Student: The target is the bacterial protein ApaG: MPSYELTVQVRARYLSEQSEPEQGNYAFAYTITIRNTGDVPSQLISRHWVITDADDQVQEVSGLGVVGHQPLLPPGESFEYTSWATIKTPVGTMRGEYFCVAEDGHRFEAPIPEFALVMPRMLH

The starting minibinder is: SREEKVRQARRIIDQFIAAMGGPAAEALQANYPEVLEALLASDAKDAEELAIAFLRYLREKMGYSKSSILEAMKKNP

Here is the predicted structure of the unmutated complex.
Amino acid sequence: MPSYELTVQVRARYLSEQSEPEQGNYAFAYTITIRNTGDVPSQLISRHWVITDADDQVQEVSGLGVVGHQPLLPPGESFEYTSWATIKTPVGTMRGEYFCVAEDGHRFEAPIPEFALVMPRMLH
Amino acid sequence: SREEKVRQARRIIDQFIAAMGGPAAEALQANYPEVLEALLASDAKDAEELAIAFLRYLREKMGYSKSSILEAMKKNP
Repeated sequence: MPSYELTVQVRARYLSEQSEPEQGNYAFAYTITIRNTGDVPSQLISRHWVITDADDQVQEVSGLGVVGHQPLLPPGESFEYTSWATIKTPVGTMRGEYFCVAEDGHRFEAPIPEFALVMPRMLH
Repeated sequence: SREEKVRQARRIIDQFIAAMGGPAAEALQANYPEVLEALLASDAKDAEELAIAFLRYLREKMGYSKSSILEAMKKNP
């Protein structure tokens, strides 16, 4: 039986030099590693994001590819990219999925597990 | 690796060209070799640090405002 799976790892970092906290603009970089952990070559087609801030304001984003690419990943191969998001509070979350098509035509989703966007606090 | 650093640097530059559009994107495209060289010469160790170095370069060397960078960021999460 074929298996269809892209596994997603994410890390995020607050961008203090790009942020304007006094104006409600908190910018973050996030780095994603996508690995084909299935056994069929598969292509990432599109993304869907749900971005939620601490005031429960939600942004939903859908778009083709990631960073201008629709990577085709053979089993075991990975694709890494960095992108960014902004929220209006110092804390929030992102989650979503990638929509994928395997070479044999099978459609599947790769979940993007929820991760935090947090402005770090300096403690003394 | 050096090859991975080049790939990541190109992805970051290309992403911003696509997000900005218009004259800002044209200026970045026209300076592409210089921007790429600056990123490769930086101490950035991974894609995250390359992105930070790139945003700093946009502000400090190309004179892009923080607000214009933030608006580009909002377009392509």

Tutor: All structures and binding effects here come from computer predictions, not measurements.

Student: The binder's L70->W variant and the starting design bind about equally. True or false?

Tutor: True, as predicted. In helix 4, leucine touches target E20 and N25, while tryptophan reaches N25, Y26, A27 and T86. The broader contact brings no advantage, so the start remains the incumbent.

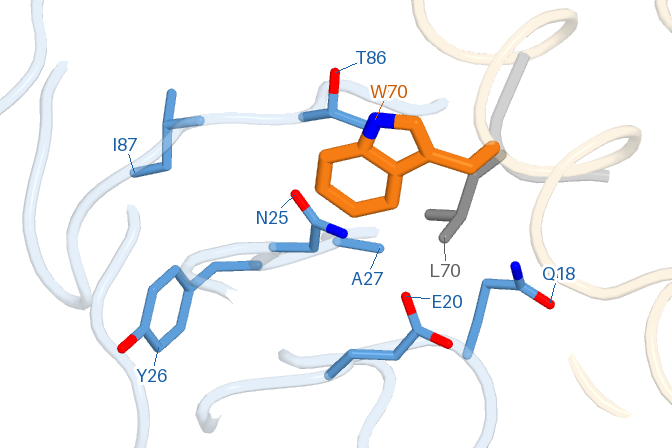
L70->W near target N25, Y26, A27 and T86, with the old side chain gray, the new one orange and target residues blue. Dashes in these pictures mark polar contacts in a single prediction; the text goes by what most predictions agree on, which may be fewer bonds.

Student: Might P77->Y be expected to bind more poorly?

Tutor: Yes, poorer binding is expected. The binder's terminal proline rests against target I51 and V61. Tyrosine keeps these and adds Q59, W84 and A85, but binder K74 loses target T86. The larger ring may displace its neighbors.

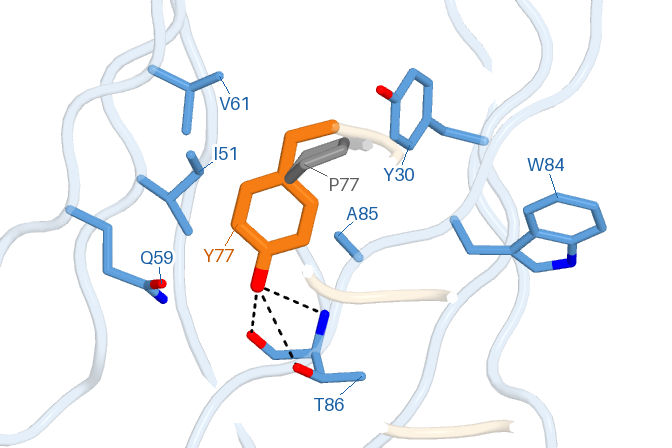
P77->Y beside target I51, Q59, V61 and W84.

Student: What is the net effect of L70->E?

Tutor: None is predicted. Glutamate hydrogen-bonds to target N25 but puts a negative charge beside E20, where leucine simply packs. Those effects may cancel.

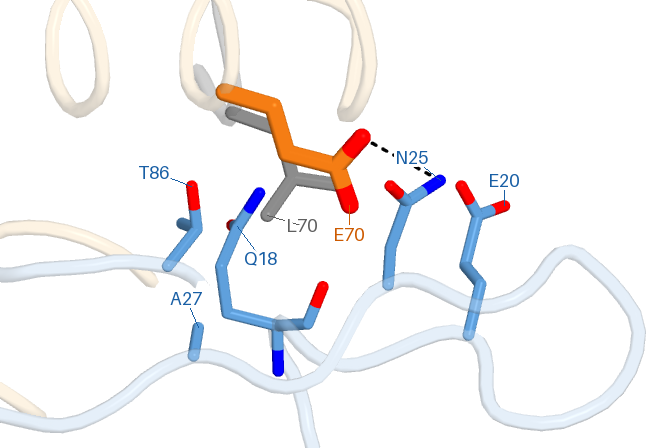
L70->E beside target E20 and N25.

Student: Is binding better after E48->L, or not?

Tutor: Better, the model says, and this variant becomes the incumbent. In helix 3, glutamate forms salt bridges with target R11 and R13. Leucine gives those up and lies against R13 and A29, suggesting that nonpolar packing is worth more on this strand than charge pairing.

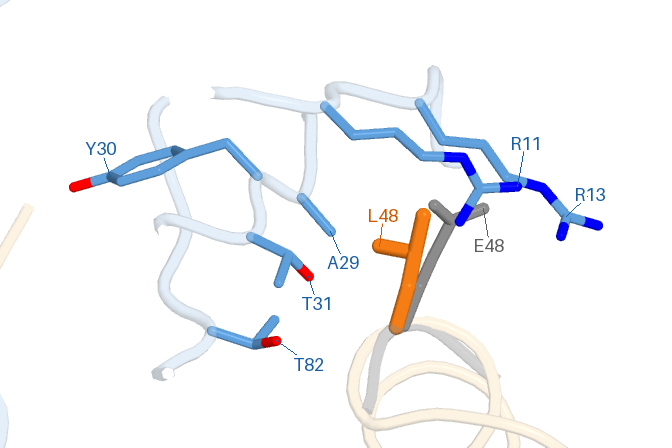
E48->L among target R11, R13 and A29.

Student: K66->T binds about as well as the incumbent. True or false?

Tutor: False; predicted binding is worse. Threonine in helix 4 still touches target Q18 and E20, but lysine's hydrogen bond to the S19 backbone disappears, and binder I69 loses target Q18. Either loss could matter.

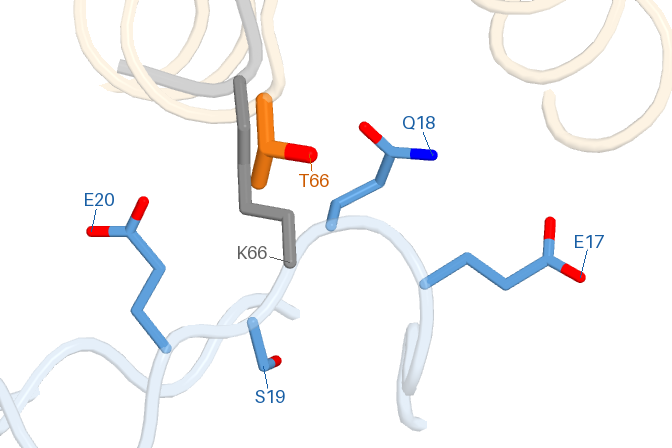
K66->T near target Q18, S19 and E20.

Student: Might R59->D bind more weakly?

Tutor: Yes, that is the prediction. Arginine reaches from helix 3 to pair with target E17 and touch Q18. Aspartate, short and negative like E17, makes no lasting contact, and binder K66 and I69 also lose their packing against target Q18.

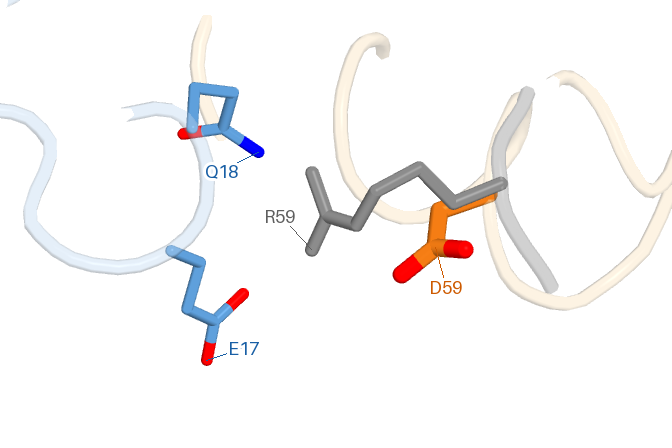
R59->D beside target E17 and Q18.

Student: What does F16->V do to binding overall?

Tutor: A net loss is predicted. Both side chains meet target W84 from helix 1, so the contacts alone don't explain it. Valine may be too short to cover the indole well, and it suits helices less.

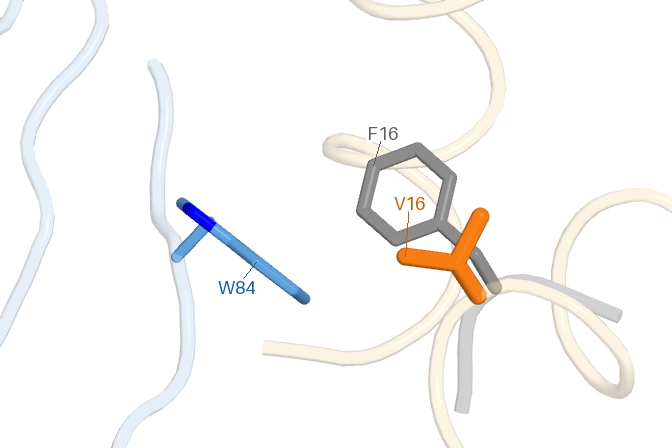
F16->V beside target W84.

Student: With L48 now in the binder, is binding better after P77->Y, or not?

Tutor: No, it is predicted to be far worse. Tyrosine again spreads beyond proline's site, hydrogen-bonding to target Q59 and the T86 backbone, and again binder K74 loses T86. More contacts need not mean a better fit.

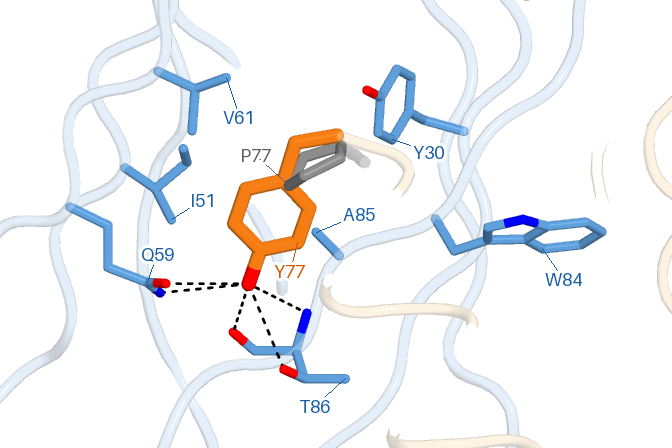
P77->Y near target I51, Q59, V61 and T86.

Student: M73->I and the incumbent bind about equally. True or false?

Tutor: True in the model, so methionine stays. Isoleucine in helix 4 keeps target W84 and trades Q18 for A85 and T86, apparently an even exchange between nonpolar side chains.

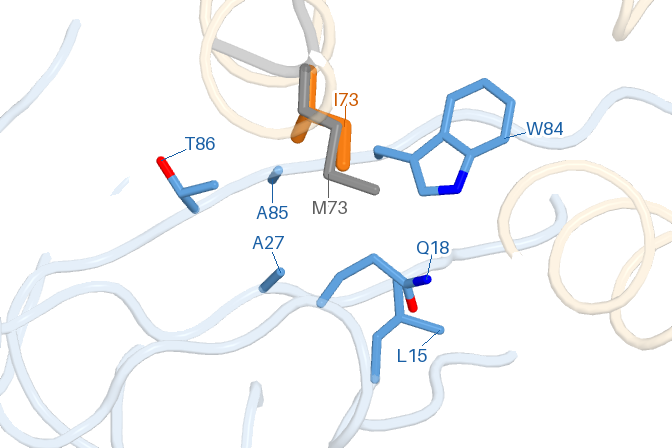
M73->I among target Q18, W84, A85 and T86.

Student: Should we expect poorer binding from L55->Y?

Tutor: Yes, far poorer binding is expected. Leucine in helix 3 sits against target Q18 and W84. Tyrosine adds target L15, but binder I12 loses its contact with W84. The bulky ring may crowd the packing around that tryptophan.

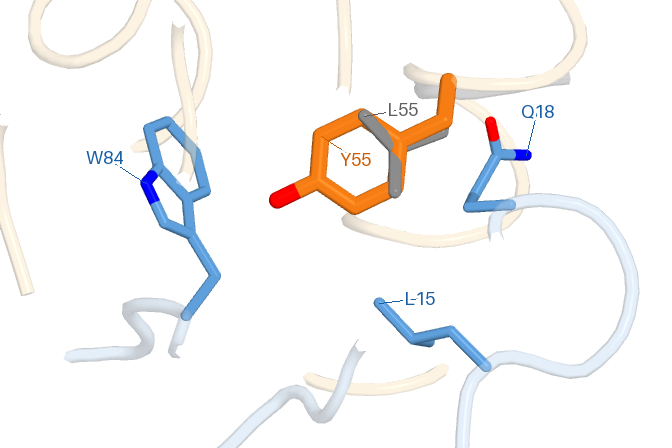
L55->Y among target L15, Q18 and W84.

Student: What is the net effect of K66->Y on the incumbent?

Tutor: A large predicted loss. Tyrosine keeps only target Q18, giving up lysine's contact with E20 and its bond to the S19 backbone, while binder I69 loses Q18. A rigid ring probably fits this stretch poorly.

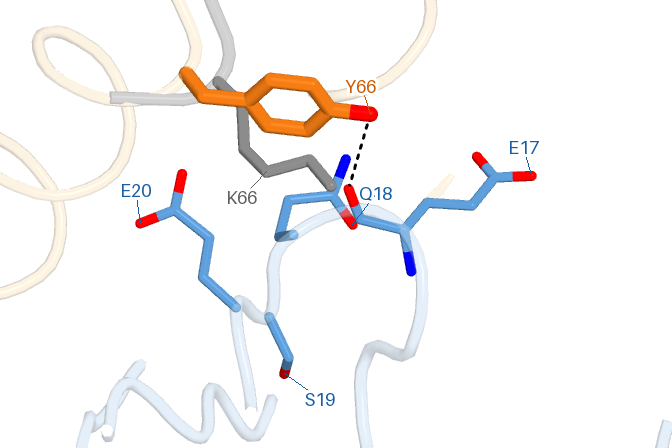
K66->Y near target Q18, S19 and E20.

Student: Does L70->V improve binding, or not?

Tutor: It doesn't; modelled binding is worse. In this incumbent, leucine touches target Q18 and E20, whereas valine meets only N25. Since tryptophan and glutamate are tolerated in the starting design, reach may matter more here than polarity.

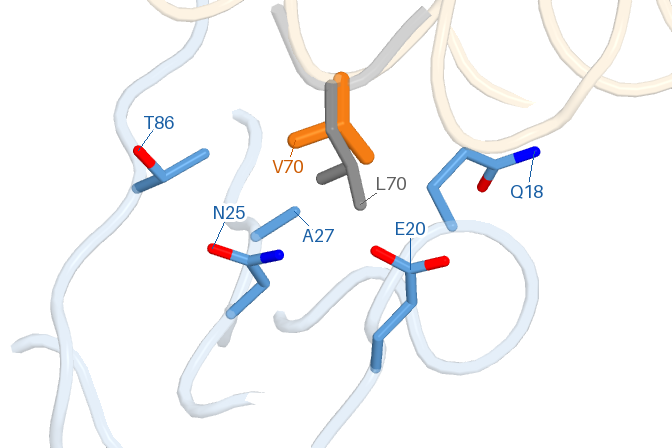
L70->V near target Q18, E20 and N25.

Student: Q15->H leaves binding about the same. True or false?

Tutor: False; it is predicted to bind far better and becomes the incumbent. Histidine in helix 1 keeps glutamine's contacts with target V67 and W84 and its hydrogen bond to S83, and now also packs against S83. A flat, polar ring may fill this site more snugly, even though binder I12 and L55 lose touch with W84.

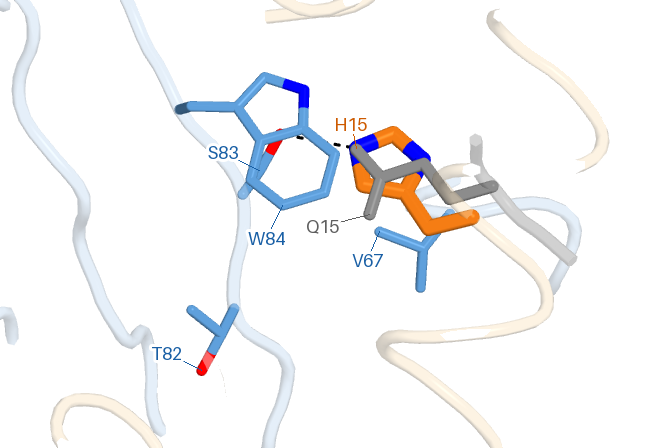
Q15->H among target V67, S83 and W84.

Student: Might I52->E weaken binding?

Tutor: No; similar binding is expected, and isoleucine stays. It lies against target R13 and L15 from helix 3. Glutamate keeps L15 and forms a salt bridge with R13, which may repay the lost nonpolar contact.

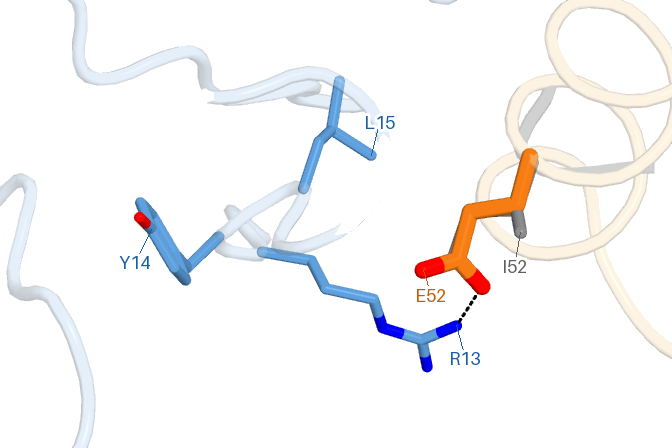
I52->E beside target R13 and L15.

Student: What is the overall result of E4->L?

Tutor: No net effect is predicted, so glutamate stays. Leucine removes a negative charge near target E80 but finds no steady partner itself. That repulsion, early in helix 1, seems unimportant.

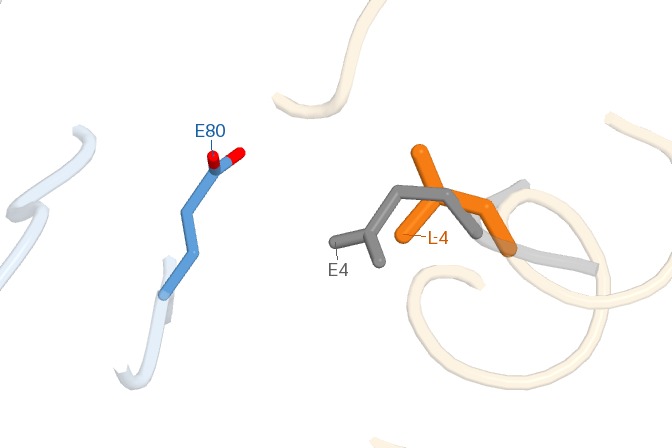
E4->L near target E80.

Student: Is binding better after K66->I, or not?

Tutor: Not better; it is about unchanged in the model, and lysine stays. Both residues touch target Q18 and E20. In this incumbent lysine already lacks the bond to the S19 backbone, so there may be less to lose. Binder I69 also suffers no loss, unlike with threonine or tyrosine.

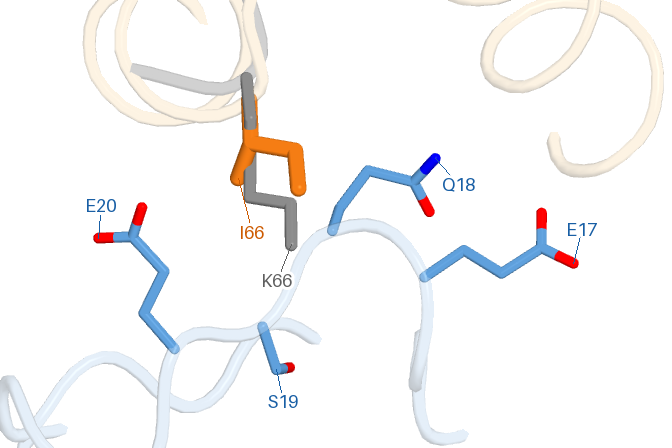
K66->I beside target Q18 and E20.

Student: M73->R and the incumbent bind about equally. True or false?

Tutor: False; predicted binding is far worse. Methionine nestles against target Q18 and W84. The arginine variant cannot be placed reliably on the target, so its contacts are unknown. Burying a charge beside W84 is a plausible cost, given that nonpolar isoleucine is tolerated.

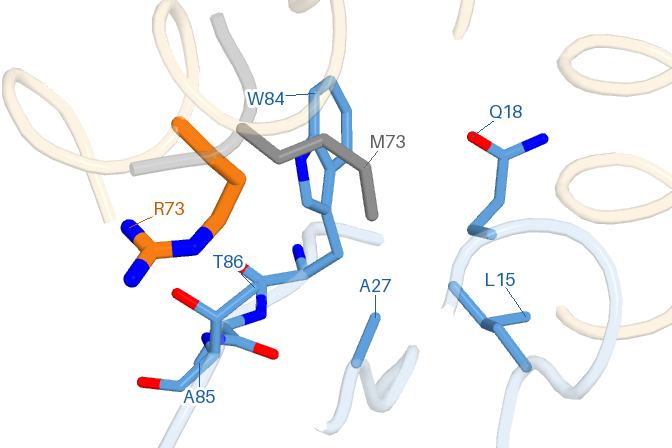
M73->R with target Q18 and W84.

Student: Might F16->M bind more poorly?

Tutor: No; it is expected to bind better and becomes the incumbent. Methionine touches target W84, as phenylalanine does. Its long, flexible chain may adapt to the indole in a way valine cannot. Elsewhere, binder R59 gains packing with target E17, and binder K66 gains hydrogen bonds to E17 and Q18, although binder L55 loses Q18.

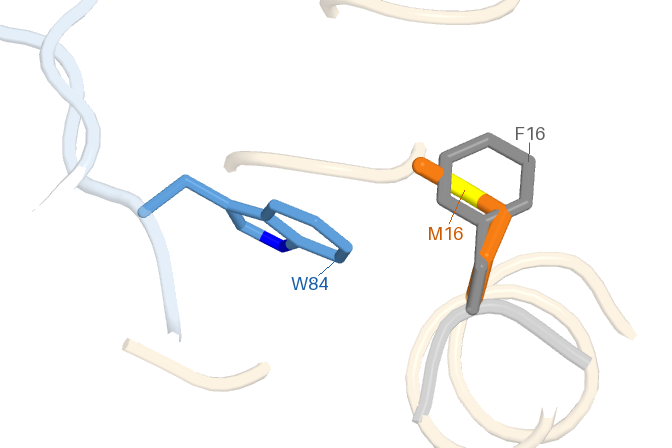
F16->M beside target W84.

Student: What is the net effect of L48->H?

Tutor: A predicted loss, so leucine stays. Histidine keeps leucine's contacts with target R11, R13, A29, Y30 and T31, adding hydrogen bonds to T31 and the R11 backbone. These may not repay the cost of burying a polar ring, and binder N76 loses its backbone bond to target S83.

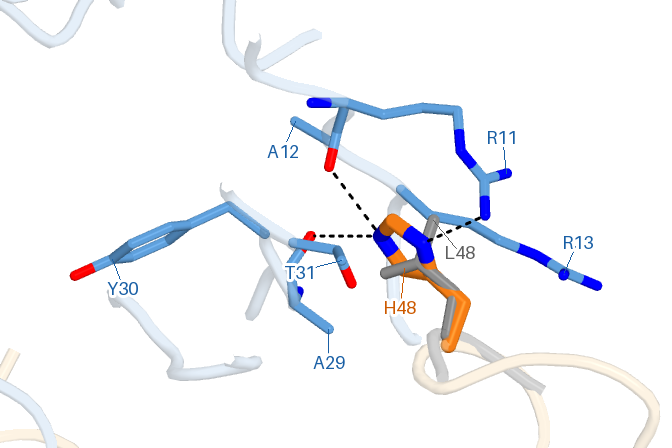
L48->H among target R11, R13, A29 and T31.

Student: Which design comes out best overall?

Tutor: The one carrying E48->L, Q15->H and F16->M, predicted to bind far better than the start: SREEKVRQARRIIDHMIAAMGGPAAEALQANYPEVLEALLASDAKDALELAIAFLRYLREKMGYSKSSILEAMKKNP

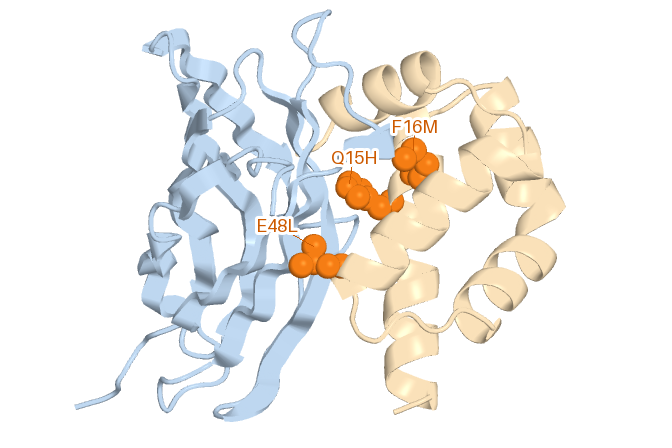
The final complex, with the target pale blue, the binder pale orange and the side chains changed by E48->L, Q15->H and F16->M as orange spheres.

Student: What does this target want from a binder?

Tutor: The predictions favor a close fit around target W84. That means histidine at binder position 15, packing and hydrogen-bonding at target S83, flexible methionine at binder position 16, and a nonpolar residue at 73. Against the strands bearing target R13 and A29, they favor leucine at binder position 48 over glutamate or histidine.

Along target E17 to E20, they favor a positive arginine at binder position 59 and enough reach at 70, with lysine or isoleucine acceptable at 66. A compact proline at 77 suits target I51 and V61. Binder positions 4 and 52 each tolerate the one change tried.

They disfavor tyrosine at binder positions 55, 66 and 77, valine at 16 and 70, threonine at 66, aspartate at 59 and arginine at 73. Extra contacts or hydrogen bonds seem to help only when the side chain's size and polarity also suit the site.